Student: How can a nanobody hold a surface that mixes acidic side chains, exposed hydrophobic groups and a polar loop?

Tutor: It has to cover the greasy parts without leaving buried polar groups unpaired. That is the problem at this site on RuvA, a Holliday junction branch migration protein from Syntrophomonadaceae. All structures and binding changes here are predicted, not measured.

Student: The target is: MISFLRGELYALNTETVTIEVNGVGYEVYIPNVNQLSVNLGKEVLIHTYLQVLDNEFKLYGFENKEDLELFKLLISVSGIGAKAALNVLGTINPINFYNAIMSSDEKTLTKIPGIGKKSAQRIIFELKDKLKNHEMPTVKQNDQKVKQDEELIEAMETLGYSRSEVYPVIVKMEKAGELSGDIQKDLKVVLRNIANKVL

The starting nanobody is: QVQLQESGGGLVQAGGSLRLSCAVSGITLSEINTYWYRQAPGKQRELVAIILKIGLKLYADSAKGRFTISRDNTKNTVYLQMDNLKPEDTAVYYCNAKEDNDFYWGQGTQVTVSS

Co-folded model of the target and the binder:
């Protein structure tokens, strides 16, 4: 319907901005109104989503298409309304949001206004598979493997090795099928491979 | 055999631009998520940008507004366009792809931004 607005940032309100396009003022809900304050009186381009309700229209707006697409993904989750989705984009960086979903971190998600425990669980359940690769196995090994790699790297850093030294070794060993998934065993193997690299 | 090879790194003045490429073989990019990481000396490797299989692009706060991830499925290549570079962007940049339970990394490309 309305995909974007290009016009003058005419006014800032608490949760909305007014964008003037050829003499018409559009009220647009924004994740963080304060971030637009430096653009007051200047031309902006805002990507929009039109919500049609029985008695009103609401425009939701985003400075970039990526945030609009994430907003659309969020409102596709049952029980997640436009206000809650806007709060996600205004509260947490998208990569941190992605990481919270992939690690099933309900606690981080519930800190977002309008996201309770049930909504956080639903977001994780519905979005985790959409954000992973298409043909995922029915087993949950990808999430465990990512966590195990990070734990292994952190253990090696505690022993005094840099991440830049450790990570290529871990990748080579994973490709060769030399990691067991047991942190204690894998530490010994990584240490051996780092020592052999020096020699 | 899946292989990733980064290129396009180098030395650049602050405020300049670089375009990193990650040539991928052995796997179809349109079927997987692809990632750009970077690691500065003495720091943890950090995720900079993601392009999801579904086309959604995600950026770290440090990259948002300055970096653009993209892919060309006909060349099976992922790009990271880096604009308005700062000395803090100095790092080895790695592309990464994940298929099922397997991780695939490139060897990295050095980006050095002088003041």
């Amino acid at each position: 319907m309305i995909s974007f607005l290009r016009g003058e940032l005419y006014a800032l309100n608490t949760e909305t901005v007014t964008i003037e396009v050829n003499g018409v003022g559009y009220e647009v809900y924004i994740p963080n109104v304060n971030q637009l304050s430096v653009n007051l009186g200047k031309e902006v381009l805002i990507h929009t989503y039109l919500q049609v309700l029985d008695n009103e229209f609401k425009l939701y707006g985003f400075e970039n298409k990526e945030d609009l697409e994430l907003f659309k993904l969020l409102i596709s989750v049952s029980g997640i309304g436009a206000k809650a989705a806007l709060n996600v984009l205004g509260t947490i960086n998208p990569i941190n949001f992605y990481n919270a979903i992939m690690s099933s971190d309900e606690k981080t998600l519930t800190k977002i206004p309008g996201i309770g425990k049930k909504s956080a669980q639903r977001i994780i359940f519905e979005l985790k598979d959409k954000l992973k690769n298409h043909e995922m196995p029915t087993v949950k090994q990808n999430d465990q493997k990512v966590k195990q790699d990070e734990e292994l790297i952190e253990a090696m850093e505690t022993l005094g090795y840099s991440r830049s030294e450790v990570y290529p070794v871990i990748v080579k060993m994973e490709k060769a099928g030399e990691l067991s998934g047991d942190i204690q065993k894998d530490l010994k193997v990584v240490l051996r491979n780092i020592a052999n690299k020096v020699l | 055999q899946v292989q990733l090879q980064e290129s396009g790194g180098g030395l650049v003045q602050a405020g300049g631009s670089l375009r990193l490429s990650c040539a991928v073989s052995g796997i179809t990019l349109s079927e997987i998520n692809t990632y750009w990481y970077r690691q500065a000396p003495g720091k943890q490797r950090e995720l900079v940008a993601i392009i999801l299989k579904i086309g959604l692009k995600l950026y770290a706060d440090s990259a948002k507004g300055r970096f653009t991830i993209s892919r060309d499925n006909t060349k099976n290549t992922v790009y990271l366009q880096m604009d308005n570079l700062k000395p803090e962007d100095t790092a080895v940049y790695y592309c990464n792809a994940k298929e099922d339970n397997d991780f695939y990394w490139g060897q990295g490309t050095q980006v050095t931004v002088s003041s």

Numbering is sequential along each chain. Mutated positions are the binder's, their partners are the target's, and the reference is the best design so far.

In CDR1, I32 rests against N133, while N33 hydrogen-bonds to the L131 backbone and, through its own backbone, to N133. What is the predicted effect on binding of I to T at position 32 with N to S at position 33?

Tutor: Negative, strongly. No reliable binding mode emerges. Serine may be too short to reach L131, though either mutation could be responsible.

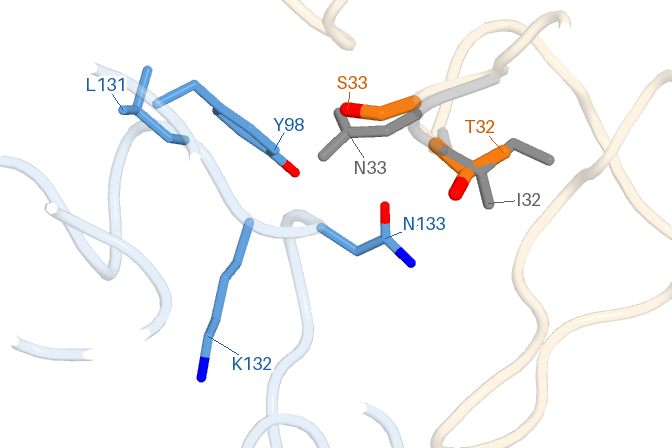
I to T at position 32 and N to S at position 33, overlaid on the reference pose near target L131 and N133, with old side chains gray, new ones orange and target residues blue. The close-ups each come from a single predicted structure, whose polar contacts are dashed; the discussion ignores those that don't recur across predictions.

Student: In CDR2, L52 grazes Y98 and L131, while Y59 contacts E66 and makes a backbone hydrogen bond to N93. What do N to Q at position 33, L to F at position 52 and Y to F at position 59 do to predicted binding?

Tutor: They impair it greatly, leaving no trustworthy pose. Glutamine's extra length could misplace the amide that bonds to L131, but nothing isolates it.

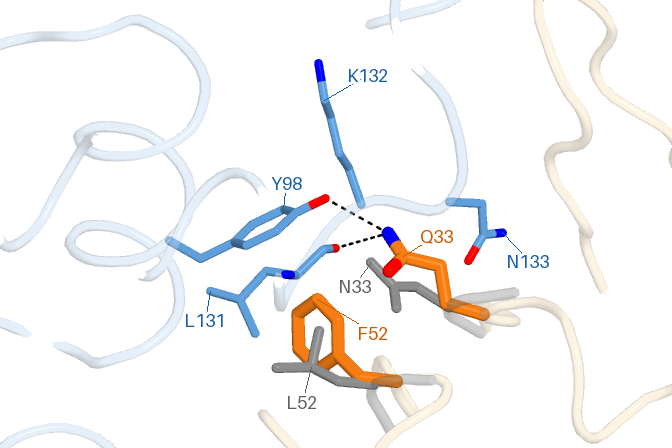
N to Q at position 33 and L to F at position 52, near target Y98, L131 and N133.

Student: L58, like L52, meets Y98. My colleague expects L to Y at position 52 with L to F at position 58 to bind more poorly than the reference. Is that so?

Tutor: Yes, far more poorly in the prediction, with no dependable placement. Two added rings may crowd Y98.

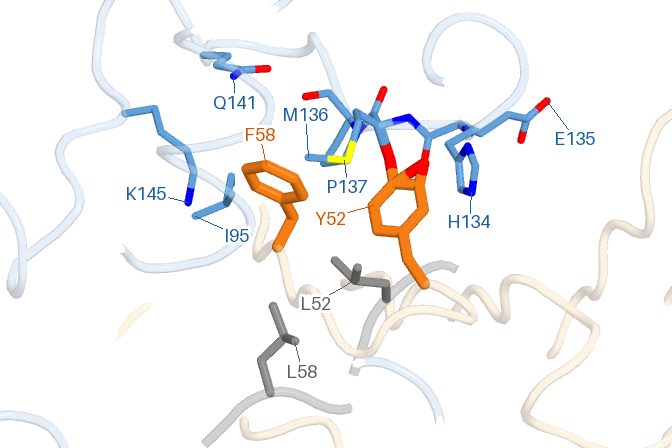
L to Y at position 52 and L to F at position 58, with target I95, H134 and E135.

Student: N101 in CDR3 has no lasting partner. How is modelled binding affected by N to H at position 101, again with L to Y at position 52?

Tutor: Very negatively, and the pose is again uncertain. Suspicion falls on the recurring tyrosine, though it is not tested alone.

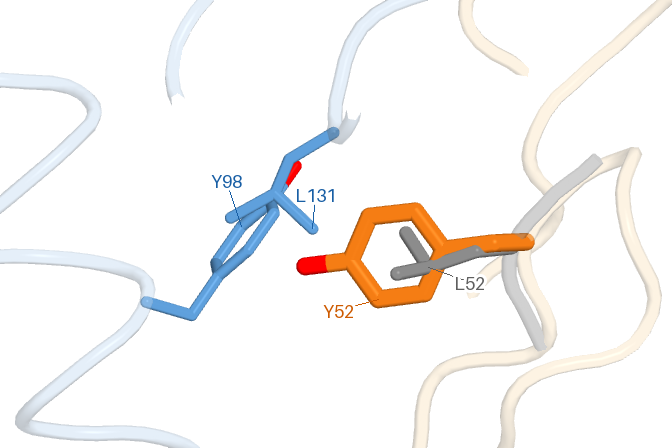
L to Y at position 52, overlaid on the reference pose beside target Y98 and L131.

Student: E31 brushes N133 and H134, I32 lies against N133, and K53 skims K132, H134 and E135. Do E to N at position 31, I to V at position 32 and K to A at position 53 make a weaker or stronger partner?

Tutor: Stronger, the prediction suggests, so this becomes the reference. The binder shifts, N31 forms a backbone-to-backbone hydrogen bond with H134, A53 settles against H134, and V32 retains N133. Trimming long, charged side chains may let the target loop approach, although the credit is shared.

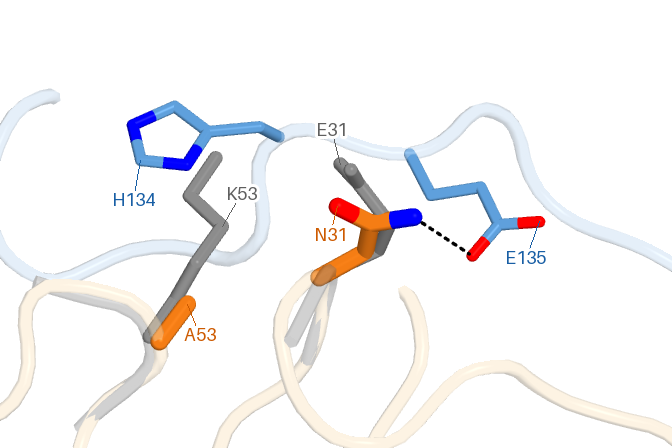
E to N at position 31 and K to A at position 53 near target H134 and E135, with the old binder overlaid on the new pose.

Student: L56 lies against E69, and E99 just reaches N133. What is the computed effect of L to H at position 56 with E to L at position 99?

Tutor: Severely negative, with no credible pose. A rigid polar ring may fit leucine's place badly, but position 99 could matter too.

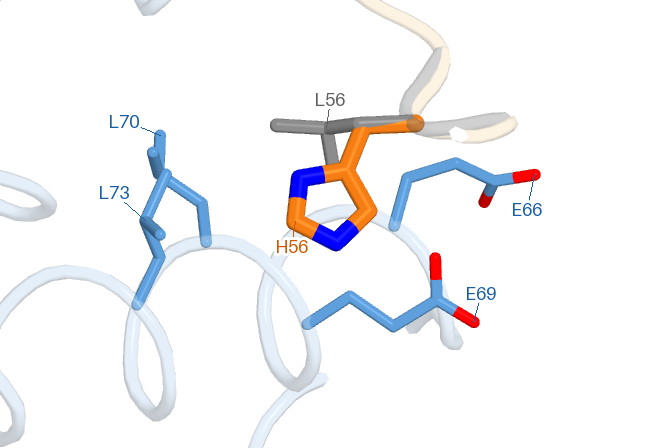
L to H at position 56, overlaid on the reference pose near target E66, E69, L70 and L73.

Student: Y59 meets E66 and N93, while N101 and D102 have no regular partners. Briefly, what about Y to W at position 59, N to H at position 101 and D to N at position 102?

Tutor: They badly impair predicted binding. W59 keeps both contacts and H101 grazes E154, E157 and R163, but the pose moves. Binder N31 loses its bond to H134, and binder N33 loses one the reference makes to Y98. A preserved local contact can evidently coexist with damage elsewhere.

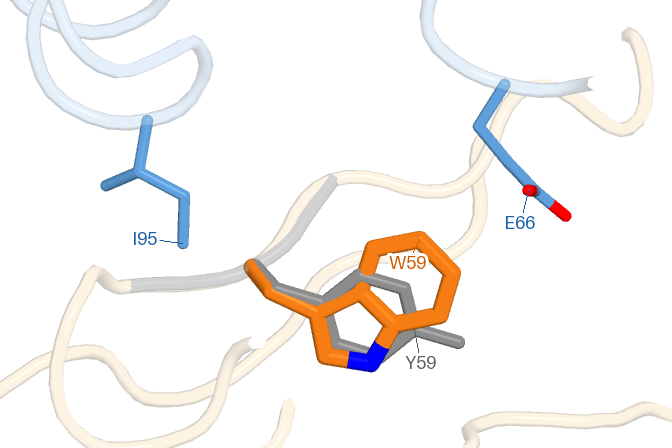
Y to W at position 59 near target E66 and I95, with the old binder overlaid on the new pose.

Student: K57 now only skims E66, and F103 has no stable contact. Would K to R at position 57 with F to D at position 103 bind more poorly, as my colleague thinks?

Tutor: No, it is predicted to bind more strongly, and it becomes the reference. R57 still only skims E66 and D103 finds no partner, so the contacts do not explain the gain.

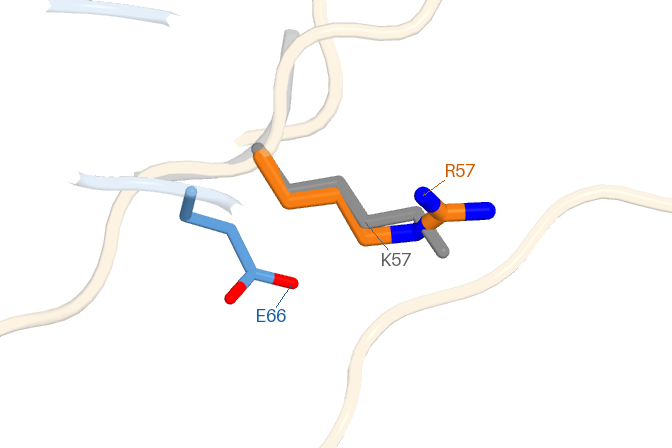
K to R at position 57 near target E66, with the old binder overlaid on the new pose.

Student: L52 now sits firmly against Y98 and L131, and E99 brushes N133. How do L to F at position 52 and E to Y at position 99 affect binding?

Tutor: Negatively, in the model. F52 keeps both partners, Y99 reaches E135 and binder L58 gains P94. But the pose shifts, costing binder N33 its bond to Y98 and binder A53 its contact with H134. The added bulk may push CDR1 and CDR2 out of position.

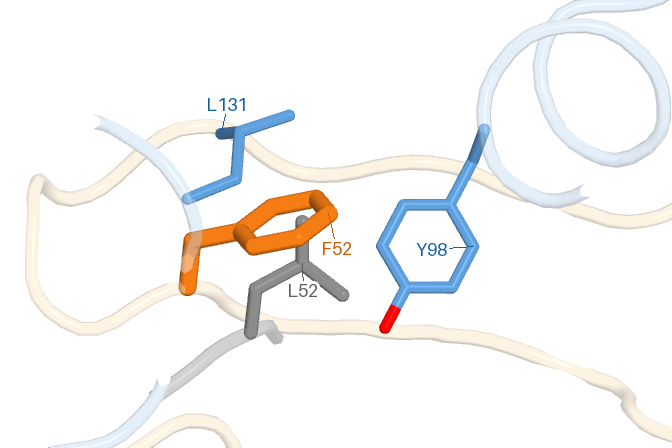
L to F at position 52, beside target Y98 and L131.

Student: Neither L29 nor N101 touches the target consistently. Is the candidate with L to V at position 29 and N to D at position 101 weaker or stronger?

Tutor: It is computed to be stronger, and is carried forward. Neither new residue finds a partner, but binder R57 forms a salt bridge with E66. Any benefit is presumably indirect, perhaps through loop shape or charge.

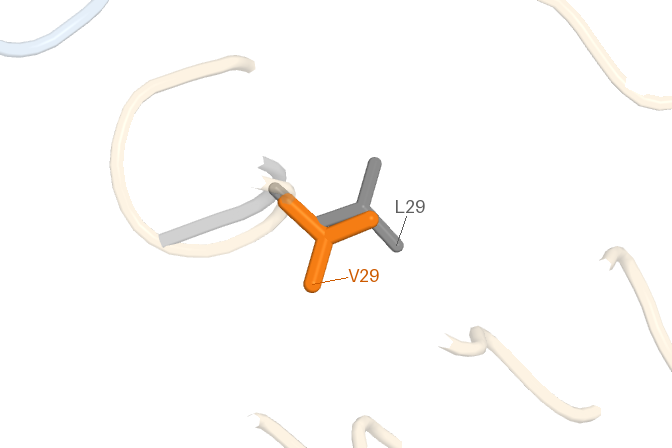
L to V at position 29, with the old binder overlaid on the new pose and no target residue close enough to draw.

Student: L52 and L58 both lean on Y98. What is the effect of L to Y at position 52 with L to R at position 58?

Tutor: Sharply negative in the prediction, with no convincing pose. Every candidate with Y52 has fared this way, suggesting too little room there. Arginine also brings charge to a hydrophobic patch.

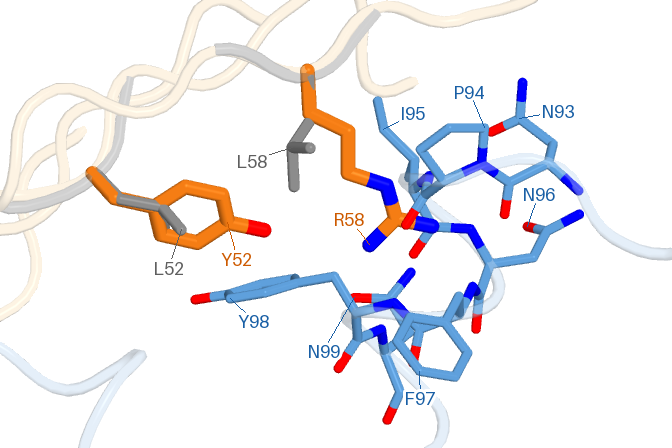
L to R at position 58 and L to Y at position 52, overlaid on the reference pose near target P94, I95 and Y98.

Student: L56 meets E69, and Y59 meets E66 and N93. What do L to Y at position 56 and Y to F at position 59 do?

Tutor: They greatly impair modelled binding. Yet F59 preserves its contacts, Y56 adds L73, and binder D61 comes against N93. The contacts do not account for the loss.

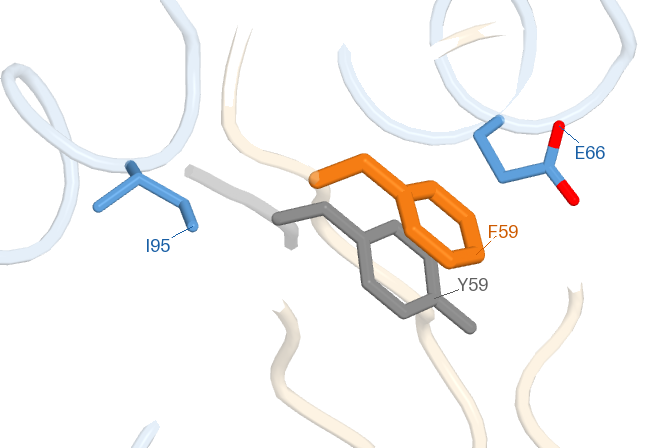
Y to F at position 59, near target E66 and I95.

Student: N33 bonds to Y98, L131 and N133, and L56 rests on E69. Is my colleague right to expect poorer binding from N to D at position 33 with L to M at position 56?

Tutor: Yes, the prediction is far poorer. M56 adds L73, and binder D61 and K64 come against N93 and P94. However, D33 keeps only Y98, and binder N31, V32 and A53 lose their hold on N133 and H134. Aspartate lacks the amide donor suited to a backbone carbonyl, which may release the whole loop.

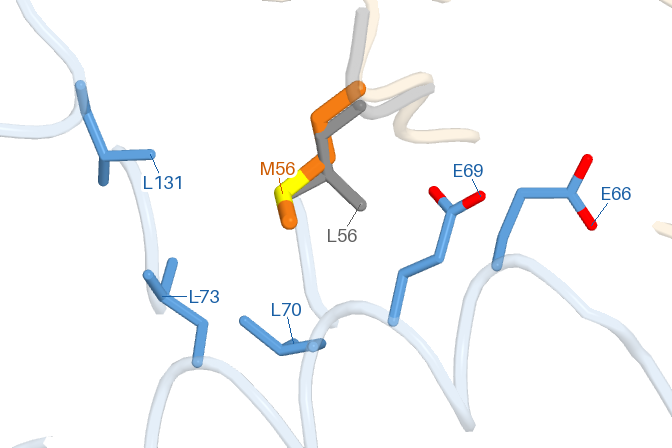
L to M at position 56, near target E69, L70 and L73.

Student: A53 touches H134, L56 touches E69, and D100 sits near the like charge of E135. How is binding affected by A to Y at position 53, L to R at position 56 and D to M at position 100?

Tutor: Very negatively, with no reliable pose predicted. Tyrosine may not fit where alanine meets H134, outweighing any relief of repulsion, but the causes cannot be separated.

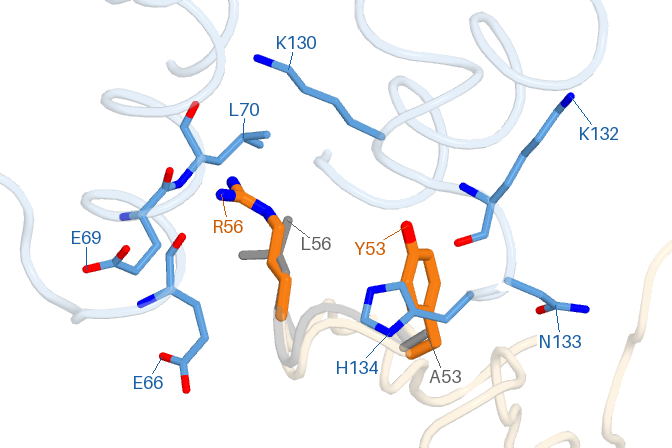
A to Y at position 53 and L to R at position 56, overlaid on the reference pose near target E69 and H134.

Student: V32 lies against N133, and T34 has no steady partner. Do V to N at position 32 and T to M at position 34 give a weaker or stronger binder?

Tutor: Stronger, by prediction, and this is the new reference. N32 keeps the contact and adds a hydrogen bond to N133, which valine's side chain cannot make. That plausibly helps, though M34, still without a partner, could act through the fold.

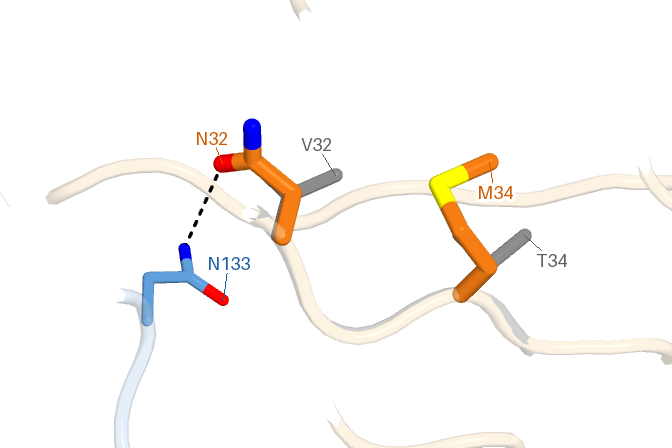
V to N at position 32 and T to M at position 34 near target N133, with the old binder overlaid on the new pose.

Student: L52 meets Y98 and L131, I54 grazes K130, L131 and H134, and Y59 meets E66 and N93. What is the effect of L to I at position 52, I to L at position 54 and Y to F at position 59?

Tutor: Predicted to be neutral, so the reference stays. I52 and F59 keep their partners, L54 reaches S164, and binder L56 gains L70. The hydroxyl at 59 seems dispensable, which points to Y56 in the earlier pairing with F59.

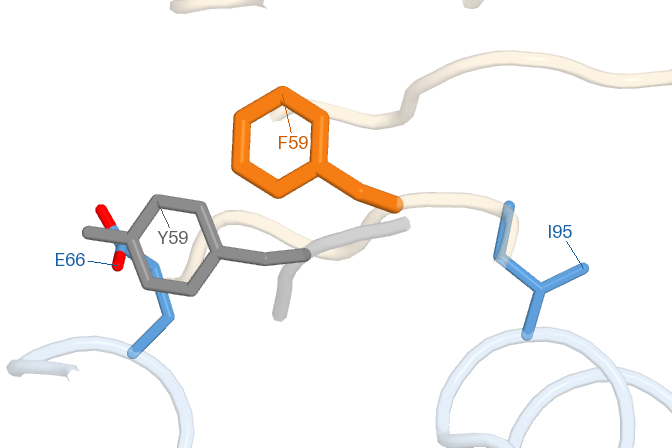
Y to F at position 59, beside target E66 and I95.

Student: N31 lies against H134 and bonds to its backbone, while Y59 rests on E66. What about N to E at position 31 with Y to E at position 59?

Tutor: They heavily impair computed binding. E31 merely brushes N133 and H134. E59 keeps the backbone bond to N93 but leaves E66, probably repelled. New contacts from binder L56 and R57 to E66, and L58 to P94, do not compensate.

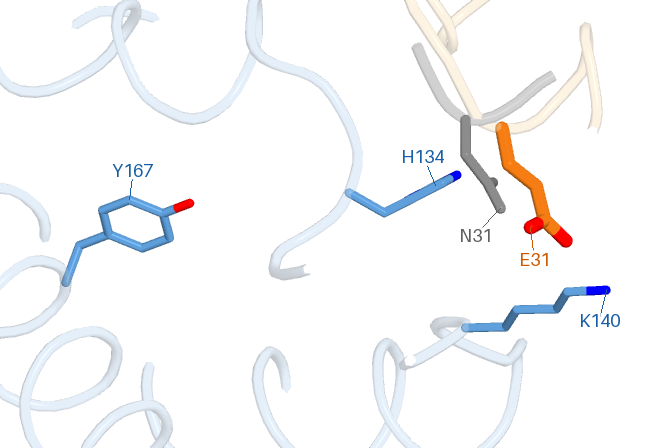
N to E at position 31, with target H134, K140 and Y167.

Student: T28 has no regular partner, and L58 rests on Y98. Does T to Y at position 28 with L to V at position 58 bind more poorly, as my colleague suspects?

Tutor: Yes, according to the prediction. Y28 touches M136 and hydrogen-bonds to D149, but the pose shifts, V58 trades Y98 for P94 and I95, and binder Y59 loses its bond to N93. Valine may be too short to support Y98.

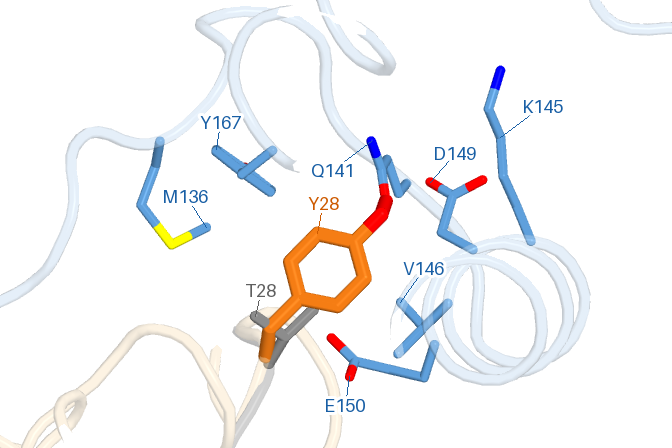
T to Y at position 28 near target M136 and D149, with the old binder overlaid on the new pose.

Student: Which design comes out best overall?

Tutor: The reference that gained N32 and M34, which also carries V29, N31, A53, R57, D101 and D103. It has a confidently modelled interface and is predicted to bind far better than the start.

Its sequence is: QVQLQESGGGLVQAGGSLRLSCAVSGITVSNNNMYWYRQAPGKQRELVAIILAIGLRLYADSAKGRFTISRDNTKNTVYLQMDNLKPEDTAVYYCNAKEDDDDYWGQGTQVTVSS

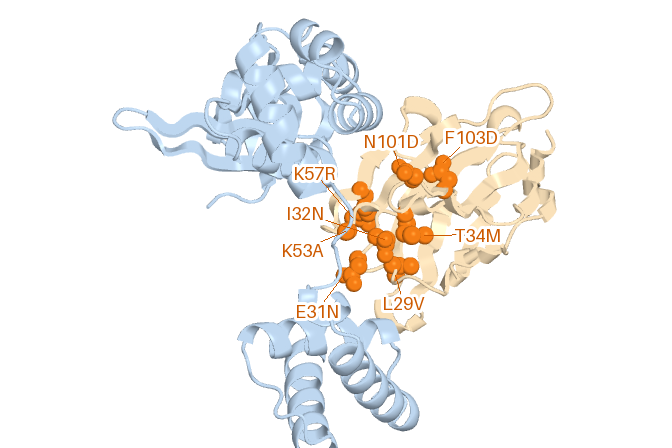
The final complex, with the target pale blue, the binder pale orange and side chains that differ from the start as orange spheres.

Student: So what does this target want from a binder?

Tutor: Along the target loop from L131 to H134, the predictions favor compact, neutral hydrogen-bonding residues: asparagines at binder positions 31 to 33, with a small alanine at 53 and a backbone bond from binder K98. Around target I95 and Y98, they favor aliphatic side chains at binder 47, 50, 52 and 58, plus Y35 bonding to Y98.

On the acidic helix, they favor binder L56 against E69, tyrosine or phenylalanine at 59 against E66, and K64 paired with D67. Binder D61 and the backbone of 59 hold target N93.

They disfavor rings at 52, 53 and 56, acids at 31, 33 and 59, and replacing N33, L56 or L58, although these lessons come from combined mutations. Above all, they disfavor gaining peripheral contacts at the cost of the established hydrogen bonds.